Researcher: The target is a RuvB-like helicase from green plants, and the binder is a 92-residue minibinder.

Target sequence: MVQILAIRAQVEGITVDEESLAQLGSIGERTSLRHAVQLLTPASLMAQTNGRDAITRGDLDEIDGLFHDAKSSARLLAAQADKYIS

Starting design: NSSEEEGLERIKKERIRDMKEMLFLLKGMALYYKLKRAESGEPFSSRERLKLRRALKMSKAIRKFFKRVSDDPKDVEDADEVIELLEKLLAQ

Structure prediction before any mutation:
């Protein structure tokens, strides 16, 4: 899994340190390879915003947290919308 | 060669799709906080503000990405909509 993620990052022109690549591999094993690949672009954008051209573990932690928060909010919004539709 | 070019184009389209999905999630987050504020009438906490600032930071980064790589002007327009929602929430 990690080898596939490394090849995909290289094709996309994204630099990932070894710690971050291992973390992505771990995420992919508990979710899916597709989800892990999907994180490459937003993690790269986060690194650039933080003034770096290489993804670090901190960037992945920030993106993972943001996805979690956004998914939780969407779930709560759907529950509240059902309350108001009736 | 054309096979390699087709592979790179597919990857670019996948990246655009993935960022559109993320932007949609960020819009839902913004709408949730808007509703929550409207129902409670209370100011956002420091933690809630941090979450909104992170969402704004990413929405702006997605806008930049779309400006660079997307041929569809709707992508940038959609990002601007989410940015505006988040900025209004943070201004309150």
């Amino acid at each position: 899994m990690v080898q596939i993620l490394a090849i995909r990052a290289q094709v996309e022109g994204i630099t990932v340190d070894e710690e971050s690549l291992a973390q992505l591999g771990s995420i992919g094993e508990r979710t899916s390879l597709r989800h892990a690949v999907q994180l490459l672009t937003p993690a790269s954008l986060m690194a650039q915003t933080n003034g770096r051209d290489a993804i670090t573990r901190g960037d992945l932690d920030e993106i993972d947290g943001l996805f979690h928060d956004a998914k939780s909010s969407a779930r709560l919004l759907a529950a509240q919308a059902d309350k108001y539709i009736s | 060669n054309s096979s390699e070019e087709e592979g790179l184009e597919r990857i670019k389209k996948e990246r655009i799709r993935d960022m559109k999905e993320m932007l949609f999630l960020l819009k839902g987050m913004a709408l949730y906080y808007k509703l929550k504020r409207a129902e409670s009438g209370e100011p956002f906490s420091s933690r809630e503000r941090l979450k909104l600032r992170r969402a704004l930071k990413m929405s702006k980064a997605i806008r930049k990405f779309f400006k660079r790589v997307s041929d569809d002007p709707k992508d940038v327009e959609d990002a601007d909509e989410v940015i505006e929602l988040l900025e209004k929430l943070l201004a309150q």

How does the binder sit?

Modeller: Nothing here has been made or assayed; all structures and outcomes are computed. The binder lays two helices against a largely helical surface. Its M19, M22, L25, L26 and M58 cover a hydrophobic patch around the target's P42, L66 and F67. Toward one end, binder E14 and R15 form salt bridges with target R8 and E12, and binder D18 hydrogen-bonds to target Q38. Toward the other, binder M29 and Y32 lie along the target helix running through A70 and L77. The starting design serves as the running best until a candidate beats it.

Researcher: Binder M29 rests against the target's A70 and S73. What does M29Q do?

Modeller: It is predicted to be tolerated, with no gain, so methionine stays. Glutamine reaches the same residues, probably because it is similar in length and the site is partly polar.

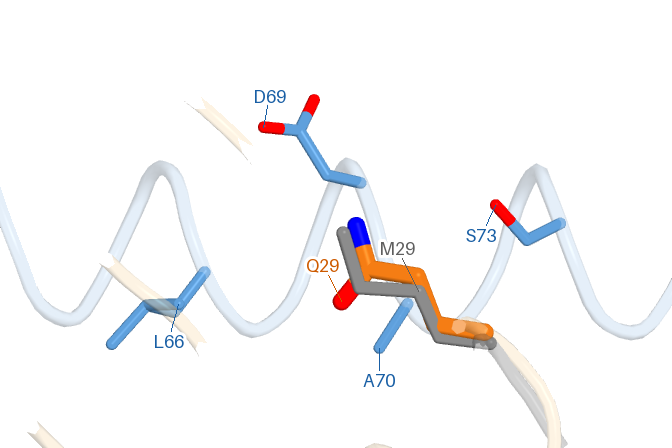
M29Q beside target L66, D69, A70 and S73, with the old side chain gray, the new one orange and target residues blue. Throughout, dashed lines are the polar contacts of just the one model drawn; the discussion ignores those that don't recur across predictions.

Researcher: What about E6S, where the glutamate has no lasting contact with the target?

Modeller: The candidate is level with the running best and is set aside. Serine makes no contact either, so the interface presumably has little use for this position.

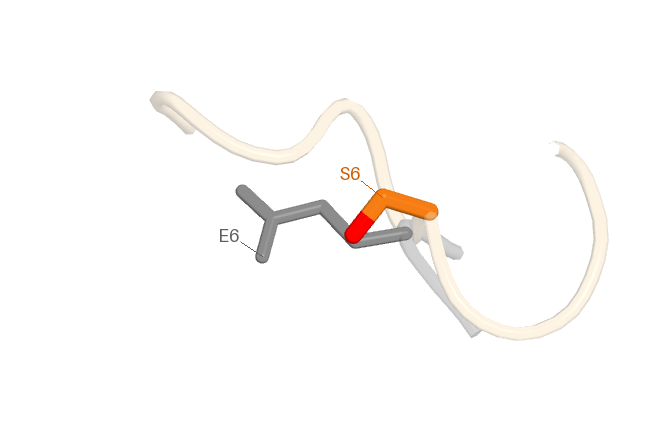
E6S, with no target residue near enough to be drawn.

Researcher: On the second helix, M58 nestles against target P42, M46 and L66. How does M58Y fare?

Modeller: It is inferior by the score, and methionine remains. Tyrosine keeps target M46 and L66 and reaches L45 and I63, but leaves P42. A rigid aromatic ring may fit this hollow less well than a flexible chain.

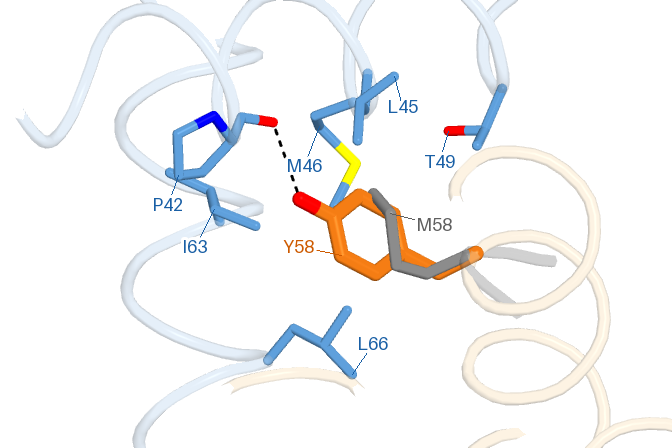
M58Y among target P42, L45, M46, T49, I63 and L66.

Researcher: R15 has its salt bridge to target E12 and a hydrogen bond to T41. And with R15K?

Modeller: The prediction is neutral, so arginine stays. Lysine preserves the salt bridge and touches target T41 without the hydrogen bond, suggesting that either positive side chain will serve.

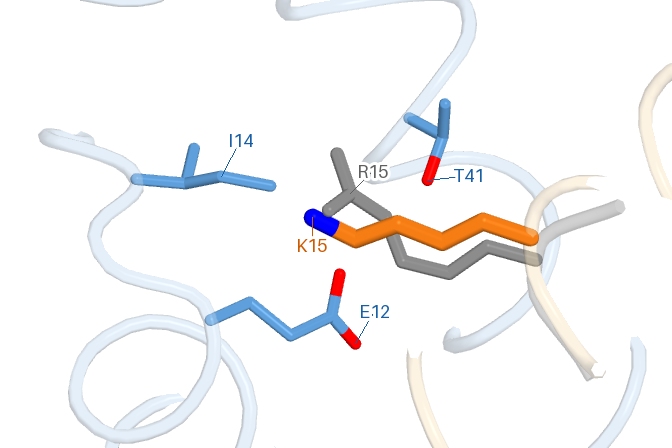
R15K with target E12, I14 and T41.

Researcher: I11M replaces an isoleucine lying against target R8, V11 and E12. Does that matter?

Modeller: It is predicted to be tolerated but is not adopted. Methionine keeps target R8 and V11 and lets go of E12, while binder M58 picks up target I63. This end of the interface seems undemanding about hydrophobic shape.

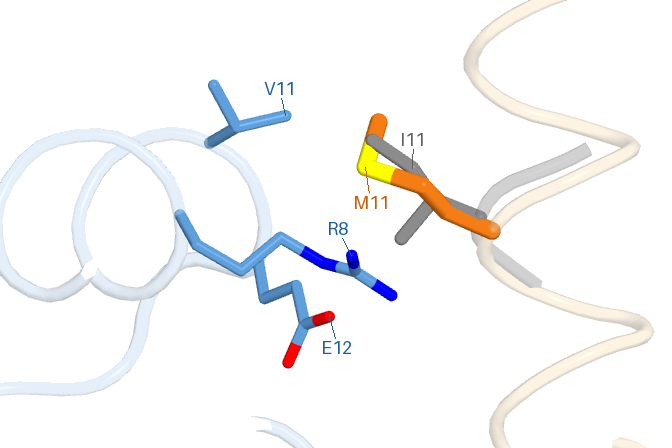
I11M next to target R8, V11 and E12.

Researcher: G28A and A61L come together. G28 only grazes target L77, and A61 just brushes L45 and T49. What happens?

Modeller: The pair is predicted to be advantageous and becomes the running best. A28 settles against target A74, and L61 against target L45. Elsewhere, binder E21 gains a salt bridge to target R34, while binder K57 loses its contacts with target T49, N50 and E62. Both changes plausibly fill spare room, and alanine favors a helix more than glycine does, but I cannot divide the credit.

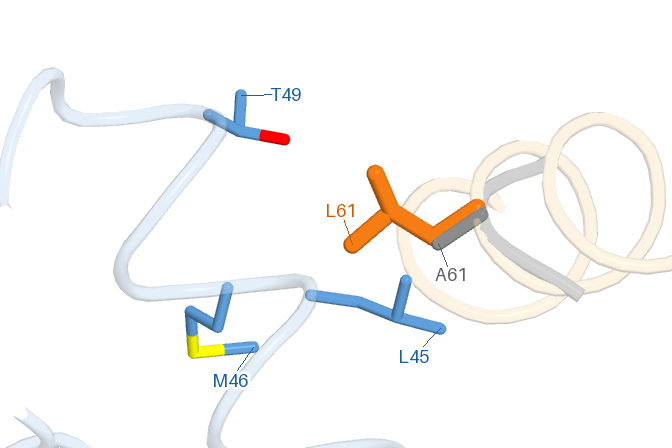
A61L with target L45, M46 and T49.

Researcher: E14M removes the glutamate that forms a salt bridge with target R8. What is the effect?

Modeller: Nothing much shifts in the ranking, and glutamate stays. Methionine only skims target R8. The bridge may be worth little because water competes for charges at the edge of an interface.

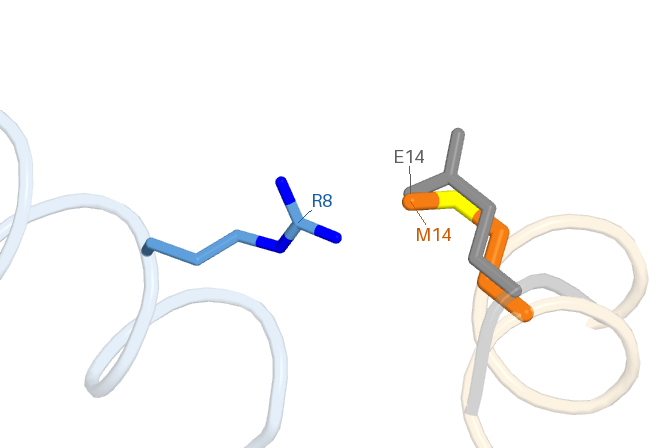
E14M beside target R8.

Researcher: Now take M22S with Y33M. M22 sits on target P42 and F67, and Y33 lightly touches S73.

Modeller: That candidate is predicted to be damaging and is dropped. S22 retains only target F67, and M33 has no persistent partner. Binder L26 gains target F67, and binder M29 gains L66 and D69, without rescuing it. I suspect small, polar serine leaves the hydrophobic patch underfilled, though Y33M may contribute.

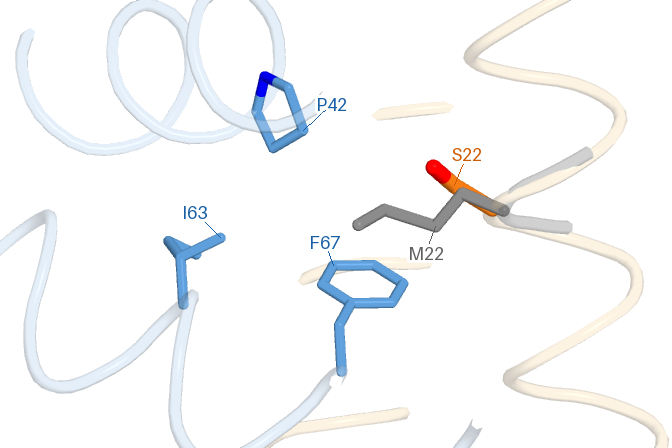
M22S with target P42, I63 and F67.

Researcher: And M22L alone, at that same spot against target P42 and F67?

Modeller: This one is superior by the score, so the running best now carries L22 with A28 and L61. Leucine holds both target residues. Binder L26 also reaches target F67, binder M29 reaches L66, and binder K57 regains its bridge to E62. Leucine probably supplies the hydrophobic bulk that serine lacks, in a less flexible form than methionine.

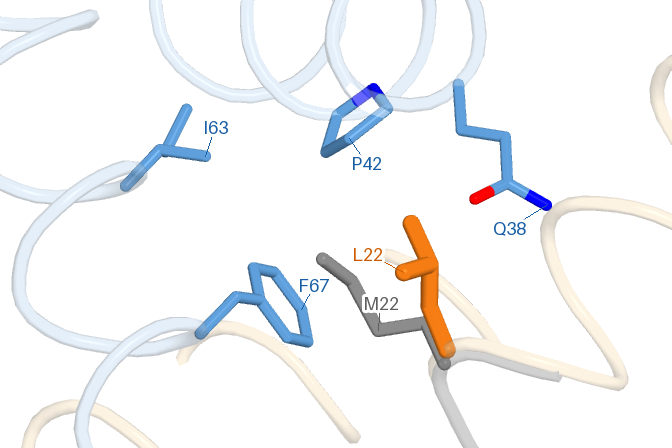
M22L among target Q38, P42, I63 and F67.

Researcher: Y32 lies along target S73, L76 and L77, and E39 hydrogen-bonds to target Y84. How do Y32D and E39R do together?

Modeller: They are predicted to be tolerated, leaving the running best unchanged. D32 hydrogen-bonds to target S73 and still touches L77, while R39 merely grazes Q80. The neighboring contacts that came with L22 disappear. The new hydrogen bond might offset the missing ring, but the contacts do not fully explain the even result.

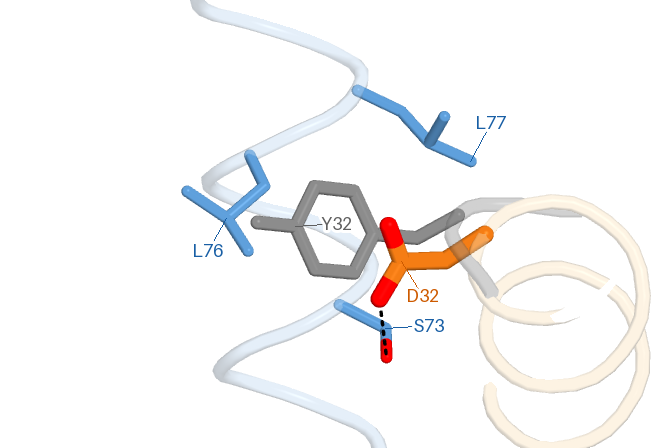
Y32D with target S73, L76 and L77.

Researcher: E39Y also replaces the glutamate bonded to target Y84. Where does it land?

Modeller: About level, so it is not carried forward. Tyrosine finds no stable partner on the target, which suggests that this outlying hydrogen bond is dispensable.

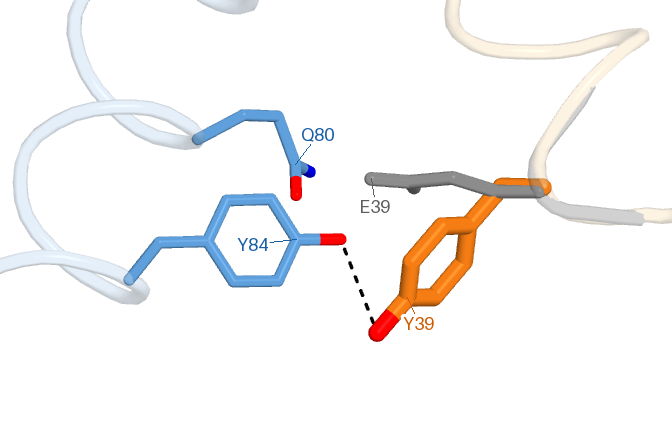
E39Y near target Q80 and Y84.

Researcher: Suppose E39R is paired with R54K. E39 has that bond to target Y84, and R54 leans on target E62 in a salt bridge.

Modeller: Again the predicted effect is neutral, and neither change is kept. R39 sits near the like charge of target K83, and K54 only brushes E62 and L66. Binder K57 also loses its bridge to target E62, and binder M58 loses I63, while binder I11 gains R8. These peripheral charge pairs appear to count for little.

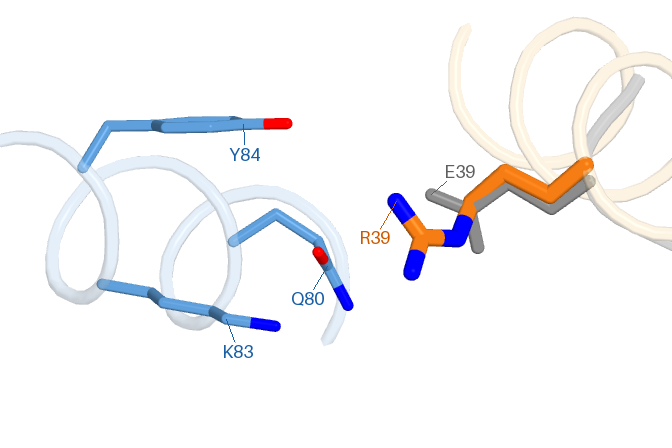
E39R with target Q80, K83 and Y84.

Researcher: S3 is near the binder's amino terminus, with no regular target partner. What of S3A?

Modeller: It is predicted to be tolerated, without improving on the running best. Alanine is likewise out of contact, which probably explains the indifference.

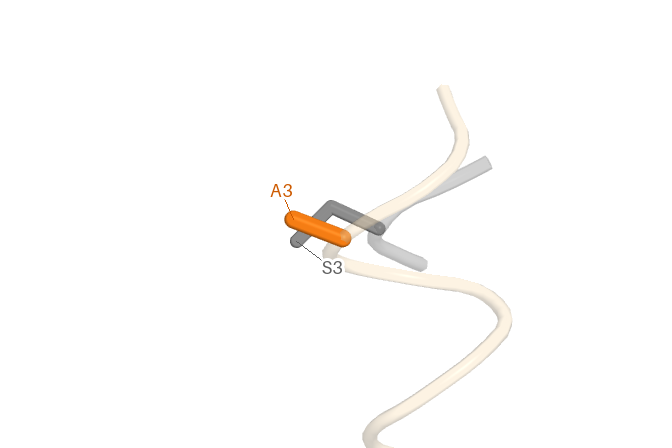
S3A, with no target residue within drawing range.

Researcher: D18 touches and hydrogen-bonds to target Q38, and A28 meets target A74. What follows from D18Q with A28D?

Modeller: The pair is predicted to be severely damaging and is rejected. Q18 still touches target Q38 but lacks the hydrogen bond, and D28 loses hold of the target. Binder L26, M29 and M58 shed their contacts with target F67, L66 and I63, respectively. The lost bond could be responsible, as could a charge placed where a methyl group fits, or both.

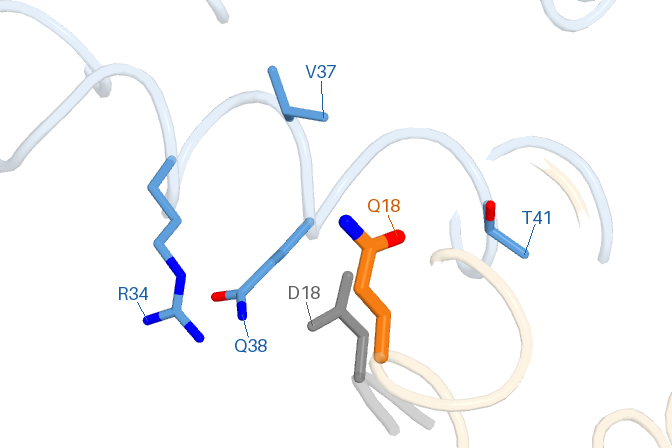
D18Q with target R34, V37, Q38 and T41.

Researcher: F24A comes with R54K. F24 has no consistent target contact, and R54 bridges to target E62. How does that compare?

Modeller: It is inferior by the score, so both original residues stay. A24 remains out of contact, and K54 touches target E62 without a salt bridge. The neighboring contacts gained with L22 go too, though binder I11 gains target R8. Since R54K is tolerated alongside E39R, suspicion falls on F24A. The ring may support the binder's own fold, but the interface contacts cannot establish that.

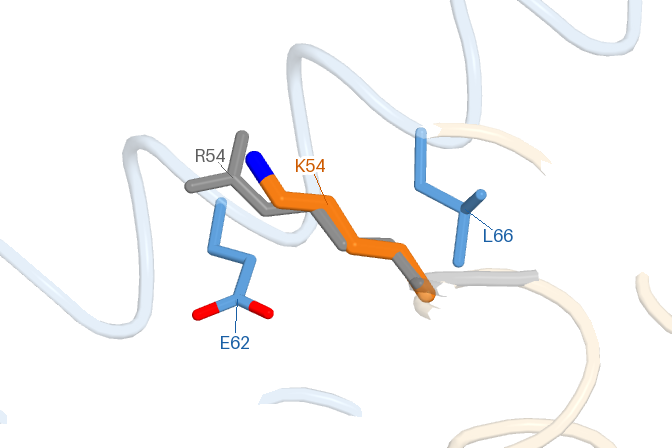
R54K beside target E62 and L66.

Researcher: Consider L26Q with Y32K. L26 presses on target L66 and F67, and Y32 covers S73, L76 and L77.

Modeller: This candidate is far inferior by the score and is discarded. Q26 only skims target L66 and A70, while K32 hydrogen-bonds to S73 but leaves both leucines. Binder M58 loses target I63 and F67, and binder F65 loses L45, although binder L25 gains A70. The earlier candidate with D32 holds level, so a polar amide in the hydrophobic center at 26 is the likelier culprit. Still, lysine at 32 is not cleared.

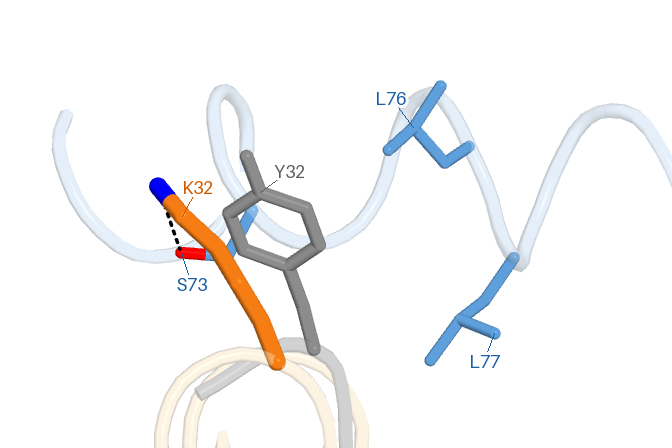
Y32K with target S73, L76 and L77.

Researcher: What does D18S do by itself to the position that hydrogen-bonds to target Q38?

Modeller: The change is predicted to be damaging, and aspartate stays. Serine hardly reaches target Q38, and the neighboring contacts that came with L22 are lost. Neither serine nor glutamine reproduces the hydrogen bond, so aspartate's reach and charge seem suited to this spot.

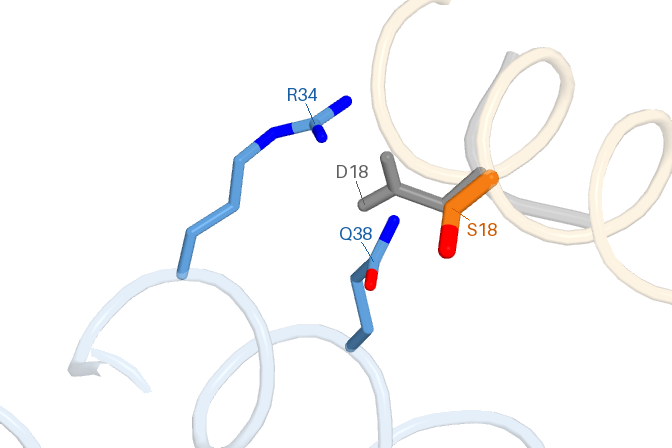
D18S near target R34 and Q38.

Researcher: In the running best, M58 contacts target P42, I63, L66 and F67. What about M58F?

Modeller: It is predicted to be strongly damaging and is not kept. Phenylalanine touches target P42, M46, I63 and L66 but misses F67, and binder R54 no longer leans on target E62. Since tyrosine also does poorly, the ring's shape is a likelier problem than polarity, though the contacts alone do not explain so large a drop.

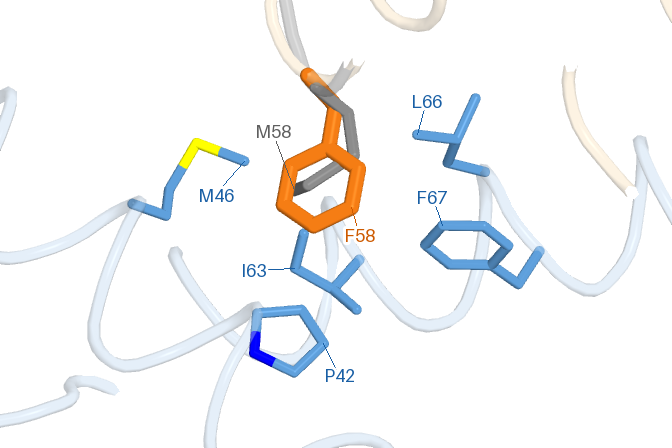
M58F among target P42, M46, I63, L66 and F67.

Researcher: Which design is best overall?

Modeller: The one carrying M22L, G28A and A61L. It is far superior to the start by the score, and its interface is predicted with confidence.

Final design: NSSEEEGLERIKKERIRDMKELLFLLKAMALYYKLKRAESGEPFSSRERLKLRRALKMSKLIRKFFKRVSDDPKDVEDADEVIELLEKLLAQ

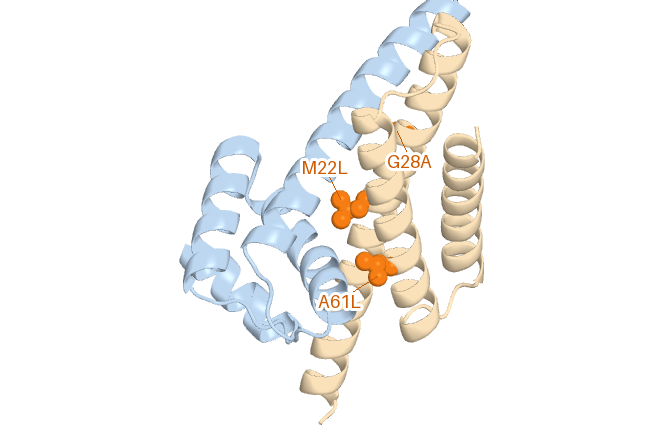
The whole final complex, with the target pale blue, the binder pale orange and side chains that differ from the start as orange spheres.

Researcher: What does this target want from a binder?

Modeller: The predictions favor nonaromatic hydrophobic side chains over the target's P42, I63, L66 and F67. That means leucine at binder position 22, methionine at 58 and probably leucine at 26. They favor aspartate at 18, hydrogen-bonded to target Q38, and the combination of alanine at 28 against target A74 with leucine at 61 against target L45. Binder M19 and F65 also cover the area around target T41, but no candidate changes them.

The edges look more forgiving: the substitutions at binder 3, 6, 11, 14, 15, 29 and 39 are predicted to make little difference. The predictions argue against aromatic rings at 58 and against giving up the aspartate at 18. With less certainty, because the evidence comes from paired changes, they also discourage polar side chains at 22 and 26, a negative charge at 28, and trimming away the binder's F24.